Scientist: Which surface of cytochrome c does this minibinder cover?

The target sequence is: MQASLRISVVFCALAAAQIASAQDRSSIGAGAEVYQTHCAACHGERLVNTGSTFDLRRLRADERPRFDKATKEGKGQMPAWGGVLSAEEFDQLWAYVRSKADD

The starting design, 73 residues long, is: SLAARVAAAESMSNEEFEELLLEVAEFLRERGQEELARAALQFYRSFESTRRNRRRNRRLRRSFRRHFRDRLQ

Colleague: It covers a helical patch at target T37 to C42 and a loop running from G76 to V84, with S52 and E89 also involved. The binder's third helix meets both patch and loop, while its fourth follows the loop and reaches target E89. Every structure here, like every gain, loss or lack of change, is a computational estimate rather than a measurement.

Scientist: What happens in round 1, with the binder substitutions E35->L and R56->N?

Colleague: The variant ranks far lower than the start, which remains the running best. E35, in the third helix, only grazes target S52 and Q77, while R56, in the fourth, forms a salt bridge with target E89. Neutral asparagine cannot keep that charge pair, a plausible cause, but the variant has no reliable placement to inspect.

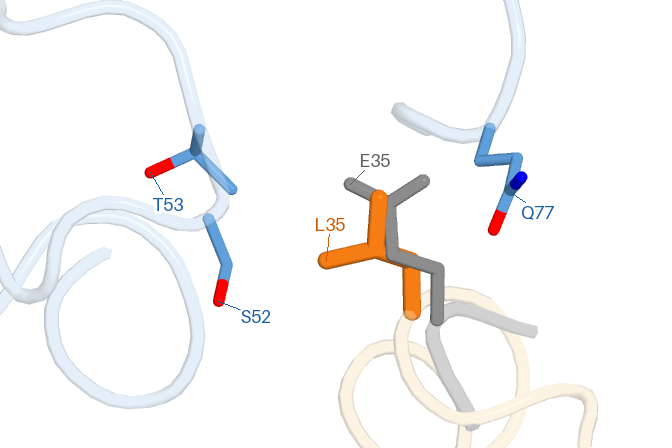
E35->L is shown near target S52, T53 and Q77, with the old side chain gray, the new one orange and target residues blue. Throughout, dashed lines are the polar contacts of just the one model drawn; the discussion ignores those that don't recur across predictions.

Scientist: And round 2, R38->M with R59->Q?

Colleague: That ranks higher and becomes the running best. R38 lies against target A41 and C42 and hydrogen-bonds to S52; methionine keeps just the A41 contact. Q59 rests on target G83 and V84, as arginine did. These small, uncharged target residues may prefer neutral neighbours, though neither substitution can take the credit alone.

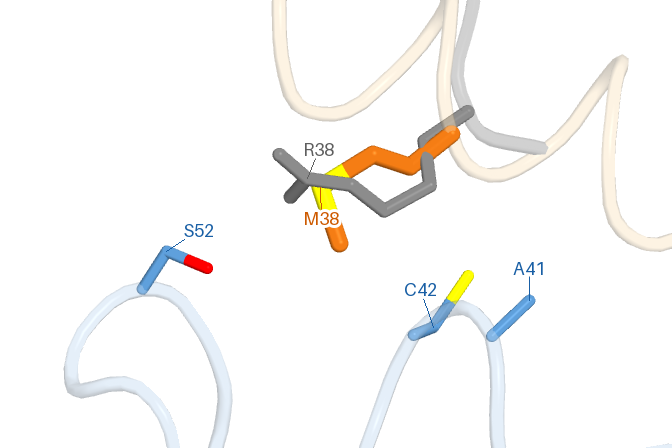
R38->M is shown beside target A41, C42 and S52.

Scientist: Round 3 pairs R45->E with R56->Y. How does it fare?

Colleague: It ranks far lower, with no dependable docking. In the running best, R45 of the third helix donates a hydrogen bond to the backbone of target Q36. Glutamate cannot donate that bond, and tyrosine has no charge to offer target E89, so either loss could matter.

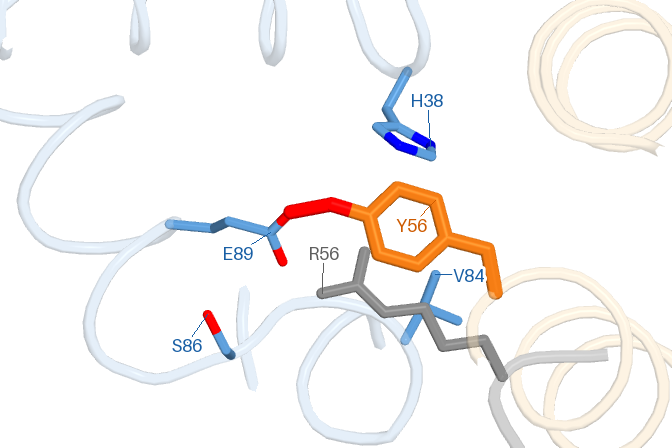
R56->Y appears with target H38, V84, S86 and E89.

Scientist: What about R56->D and L60->V in round 4?

Colleague: The pair ranks far lower, and its position on the target is uncertain. Aspartate would put a negative charge near target E89. L60, a helical turn along, nestles against target W81 and V84, and the shorter valine may not reach that hydrophobic surface.

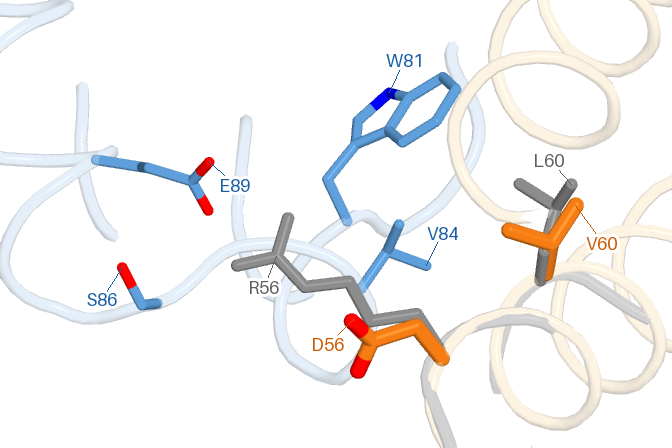
R56->D and L60->V are laid onto the earlier design's pose, near target W81, V84 and E89.

Scientist: Round 5 combines R56->Y with S63->T. What follows?

Colleague: This ranks far lower too, without a trustworthy complex. Besides removing the salt bridge, it alters S63, which hydrogen-bonds from the fourth helix to the backbone of target A80. Threonine keeps a hydroxyl but adds a methyl that might crowd the loop; its own effect is unresolved.

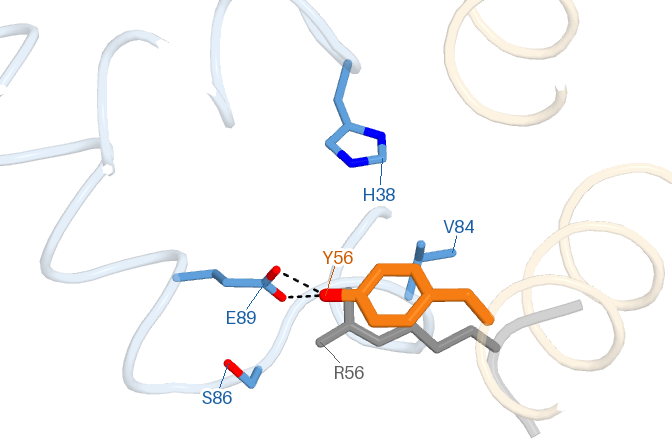
Target H38, V84, S86 and E89 are drawn around R56->Y.

Scientist: How do F43->W and R45->Q do in round 6?

Colleague: They rank far lower, and no clear binding arrangement emerges. F43, in the third helix, sits against target P79, a typical pairing of an aromatic ring with proline. Tryptophan may be too bulky there, or glutamine too short to reach the backbone of target Q36.

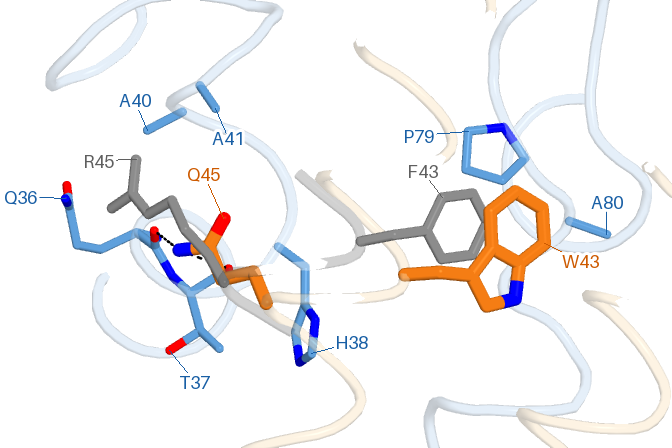
R45->Q and F43->W are shown with target Q36, H38, A41 and P79.

Scientist: And Q42->H with R71->Y, in round 7?

Colleague: The design ranks far lower and cannot be placed with confidence. Q42, in the third helix, hydrogen-bonds to the backbone of target T37, H38, C39 and A41 and touches W81. A rigid histidine ring probably cannot reproduce what the flexible amide does. The bond from R71, in the binder's tail, to the backbone of target G76 is also at risk.

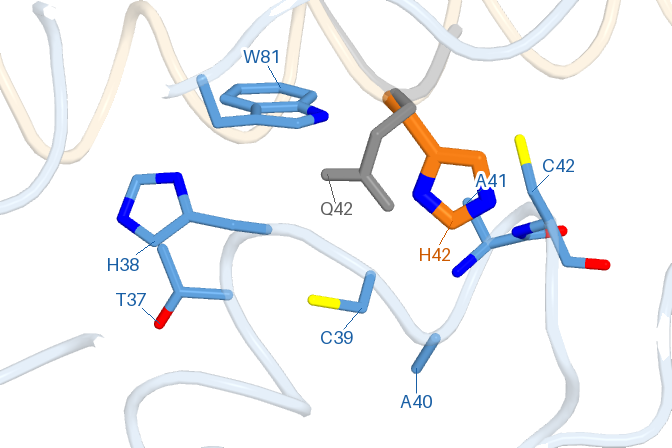
Q42->H is laid onto the earlier design's pose, among target T37, H38, C39, A41 and W81.

Scientist: Round 8 brings E35->Q and Q42->R. Where does that land?

Colleague: Far lower in the ranking, with the docking unsettled. E35 now rests against target Q77, and glutamine would preserve its shape while removing its charge. Arginine at 42 is the more drastic change, plausibly too long for the backbone site that glutamine fits.

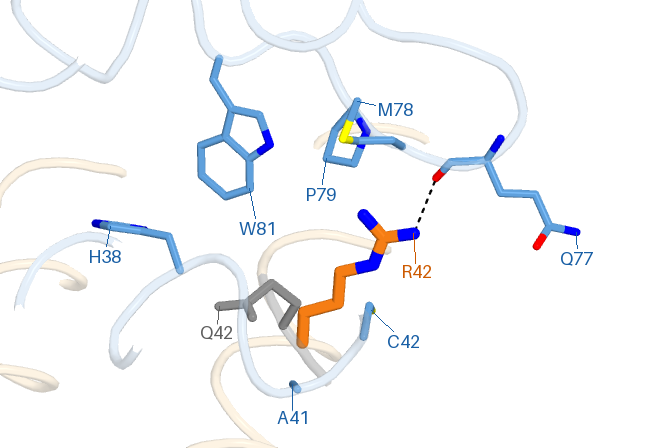
Q42->R appears with target H38, A41, C42, P79 and W81.

Scientist: What does L36->I do alone in round 9?

Colleague: It ranks far lower. Leucine, in the third helix, leans on target Q77, whereas isoleucine hardly reaches it. Elsewhere, Q42 loses its bond to the backbone of target C39, and L60 loses contact with target W81. Branching nearer the backbone seems to shift how the whole binder sits.

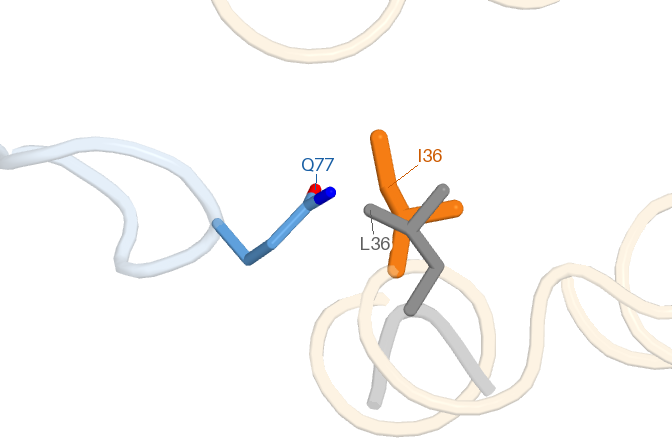
L36->I is shown next to target Q77.

Scientist: How about round 10, Q59->L and R71->E?

Colleague: That ranks far lower, leaving no reliable view of the interface. Leucine could in principle cover target G83 and V84 as Q59 does, while glutamate cannot donate R71's bond to target G76. The known contacts don't readily explain so large a drop.

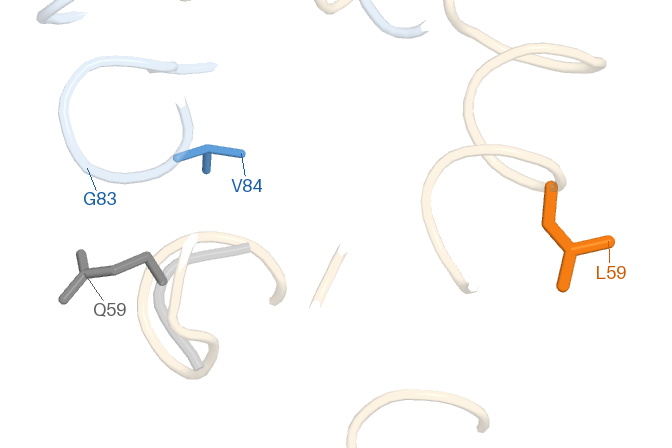
Q59->L is laid onto the earlier design's pose, beside target G83 and V84.

Scientist: Round 11 has S46->Q and R56->K. What is the result?

Colleague: The variant ranks far lower, and its placement is doubtful. S46, in the third helix, hydrogen-bonds to target H38 and tucks against W81, where glutamine may not fit. Lysine retains the positive charge for target E89, but with less reach than arginine. Either could be responsible.

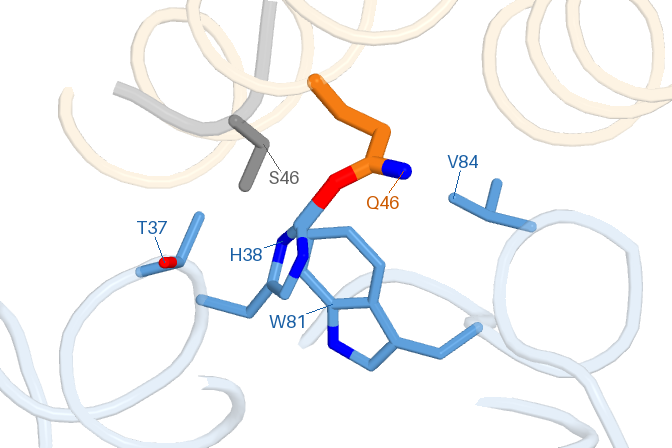
S46->Q is drawn with target T37, H38, W81 and V84.

Scientist: And S46->R by itself, in round 12?

Colleague: It ranks far lower, with no convincing complex. Here the effect belongs to position 46 alone. I infer that the space by target H38 and W81 suits a small hydroxyl and cannot accommodate a long, charged side chain.

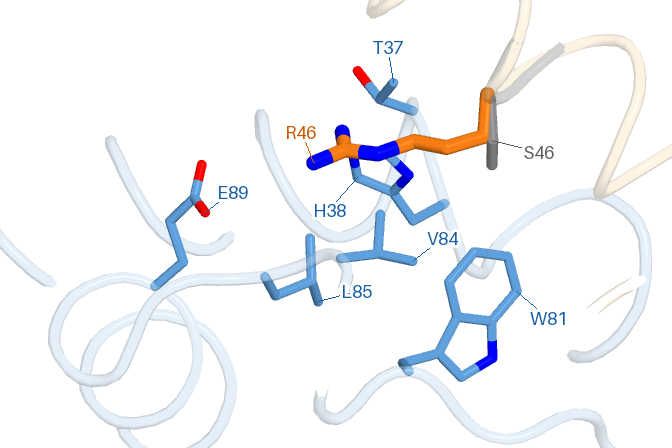
S46->R is laid onto the earlier design's pose, near target H38, W81, V84 and E89.

Scientist: What comes of M38->Q and Q42->L in round 13?

Colleague: Together they rank far lower. Q38 gives up methionine's contact with target A41 and only brushes C42. L42 still touches target H38 and W81, but all of glutamine's backbone hydrogen bonds vanish, and L60 parts from target W81. This suggests that filling the space at 42 without a polar group is insufficient, though position 38 may contribute.

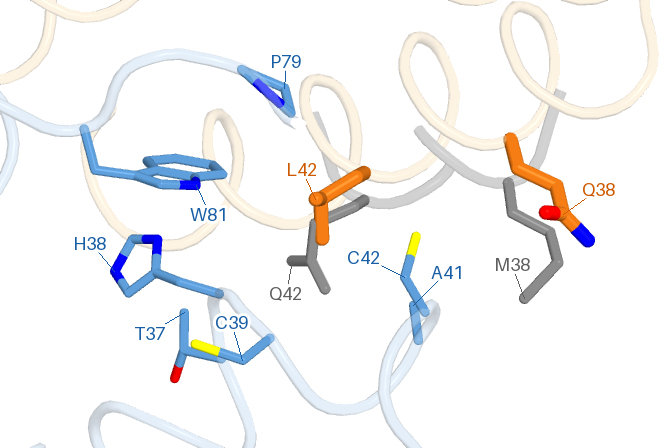
Q42->L and M38->Q appear with target H38, C39, A41, C42 and W81.

Scientist: Round 14 is R71->M. How does it compare?

Colleague: It ranks about level, so the running best keeps arginine. The bond to the backbone of target G76 disappears, and methionine finds no lasting contact. That bond therefore looks dispensable, which points suspicion in round 7 toward Q42->H.

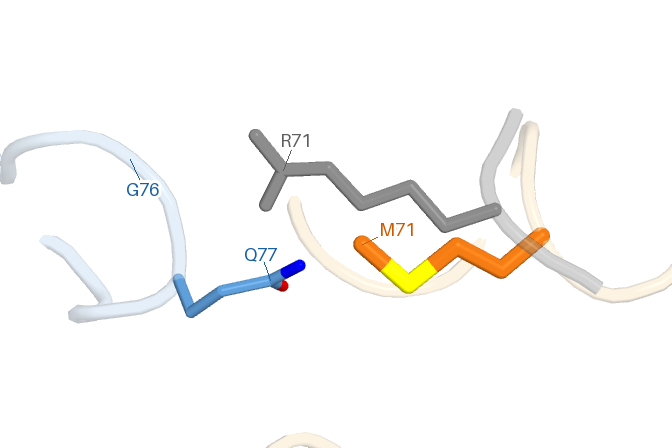
R71->M is shown near target G76 and Q77.

Scientist: What about L36->D with S63->Y in round 15?

Colleague: They rank far lower, and the binder has no well-defined position. Aspartate replaces the leucine against target Q77 with a short, charged group that favors helices poorly. Tyrosine puts a large ring where serine closely approaches the backbone of target A80. Both could disturb the fit.

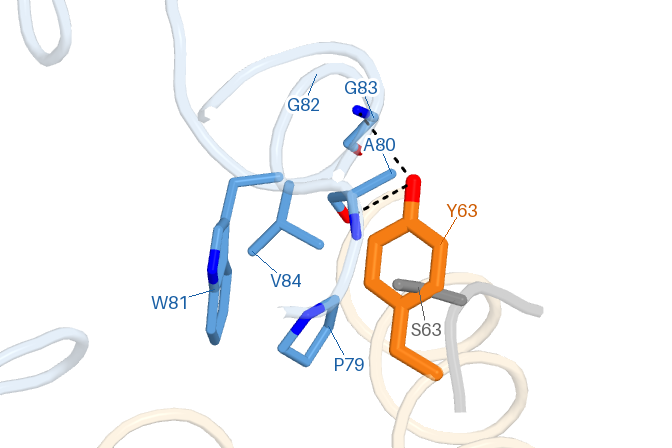
S63->Y is drawn with target P79, A80, W81 and V84.

Scientist: And round 16, H67->F?

Colleague: This ranks far higher and becomes the running best. Histidine, in the fourth helix, lies over target Q77, M78 and P79 and hydrogen-bonds to the Q77 backbone. Phenylalanine covers the same residues without that bond, and E35 loosens its contact with target Q77. A nonpolar ring apparently suits this stretch well enough to outweigh both losses.

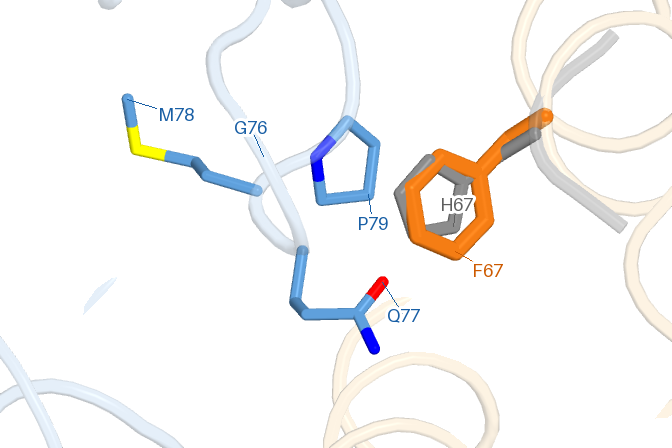
H67->F appears beside target G76, Q77, M78 and P79.

Scientist: Round 17 joins E35->L and L36->E. What happens?

Colleague: The pair ranks higher, and both carry forward. Where E35 skims target S52 and Q77, leucine settles against both. E36 keeps the contact with target Q77 and adds a hydrogen bond, while A39 regains contact with target P79. Glutamate may have a reach that isoleucine and aspartate lack, though the two substitutions aren't separated. Since E35->L is tolerated here, R56->N looks the likelier problem in round 1.

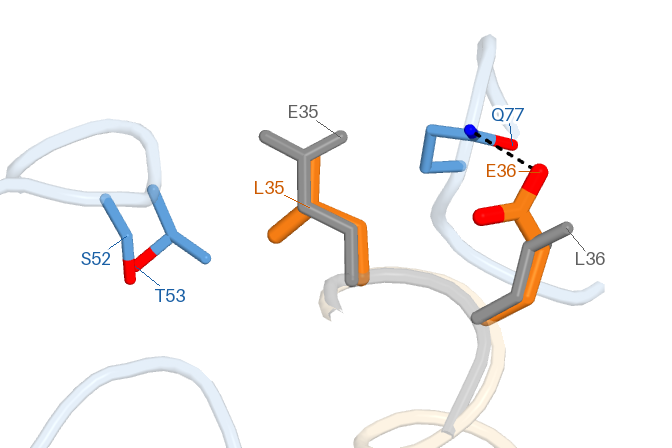
E35->L and L36->E are shown with target S52, T53 and Q77.

Scientist: How do S46->T and R56->M fare in round 18?

Colleague: They rank far lower, with no dependable placement, and are dropped. Threonine's extra methyl may crowd target H38 and W81, and methionine, though long, cannot form the salt bridge to target E89.

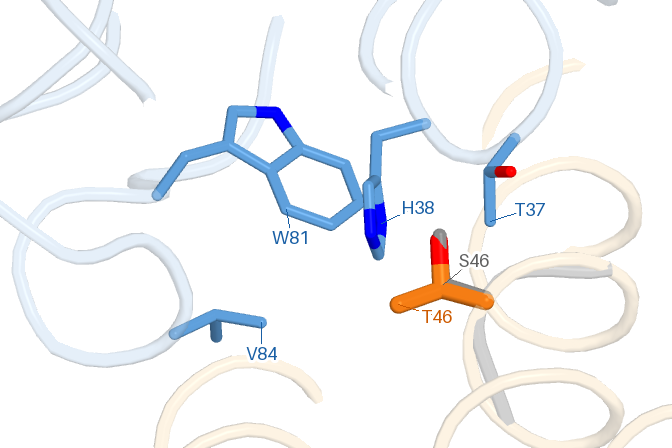
S46->T is laid onto the earlier design's pose, near target T37, H38, W81 and V84.

Scientist: Which design is best overall?

Colleague: The one from round 17, carrying E35->L, L36->E, R38->M, R59->Q and H67->F. It ranks far higher than the start, and its interface is confidently predicted.

Its sequence is: SLAARVAAAESMSNEEFEELLLEVAEFLRERGQELEAMAALQFYRSFESTRRNRRRNRQLRRSFRRFFRDRLQ

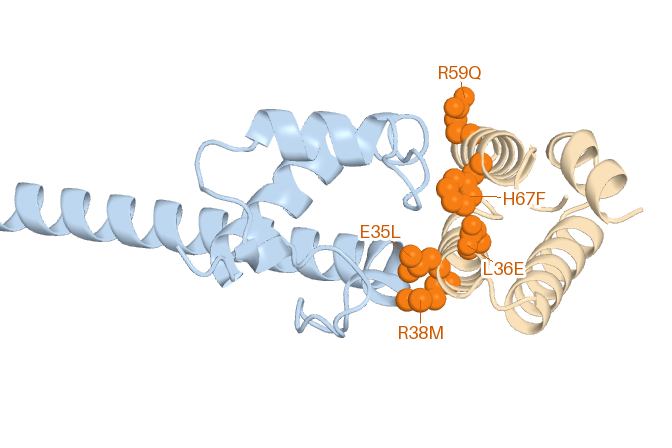
The whole final complex is shown with the target pale blue, the binder pale orange and side chains that differ from the start as orange spheres.

Scientist: So what does this target want from a binder?

Colleague: The predictions favor nonpolar cover for the target's loop: F67 over target Q77 to P79, A39 and F43 at target P79, and L60 against target W81 and V84. Phenylalanine at 67 is the only gain traced to a single substitution. Around target Q77, they favor hydrophobic L35 together with hydrogen-bonding E36. They also prefer neutral M38 and Q59, as a pair, over arginines, with M38 ending up against target C42.

The polar anchors appear to be the Q42 amide against the backbone of the target's helical patch, the small S46 hydroxyl at target H38, and R56 opposite target E89. S63 and R45 add backbone bonds, and R45 also forms a salt bridge with target E45. Of these, only S46 is ever changed alone, so the case for the others is less direct. Position 71 tolerates methionine.

The predictions argue most directly against isoleucine at 36 and arginine at 46. More tentatively, they favor leaving Q42 and R56 in place, not shortening L60, and avoiding extra bulk at 43, 46 and 63.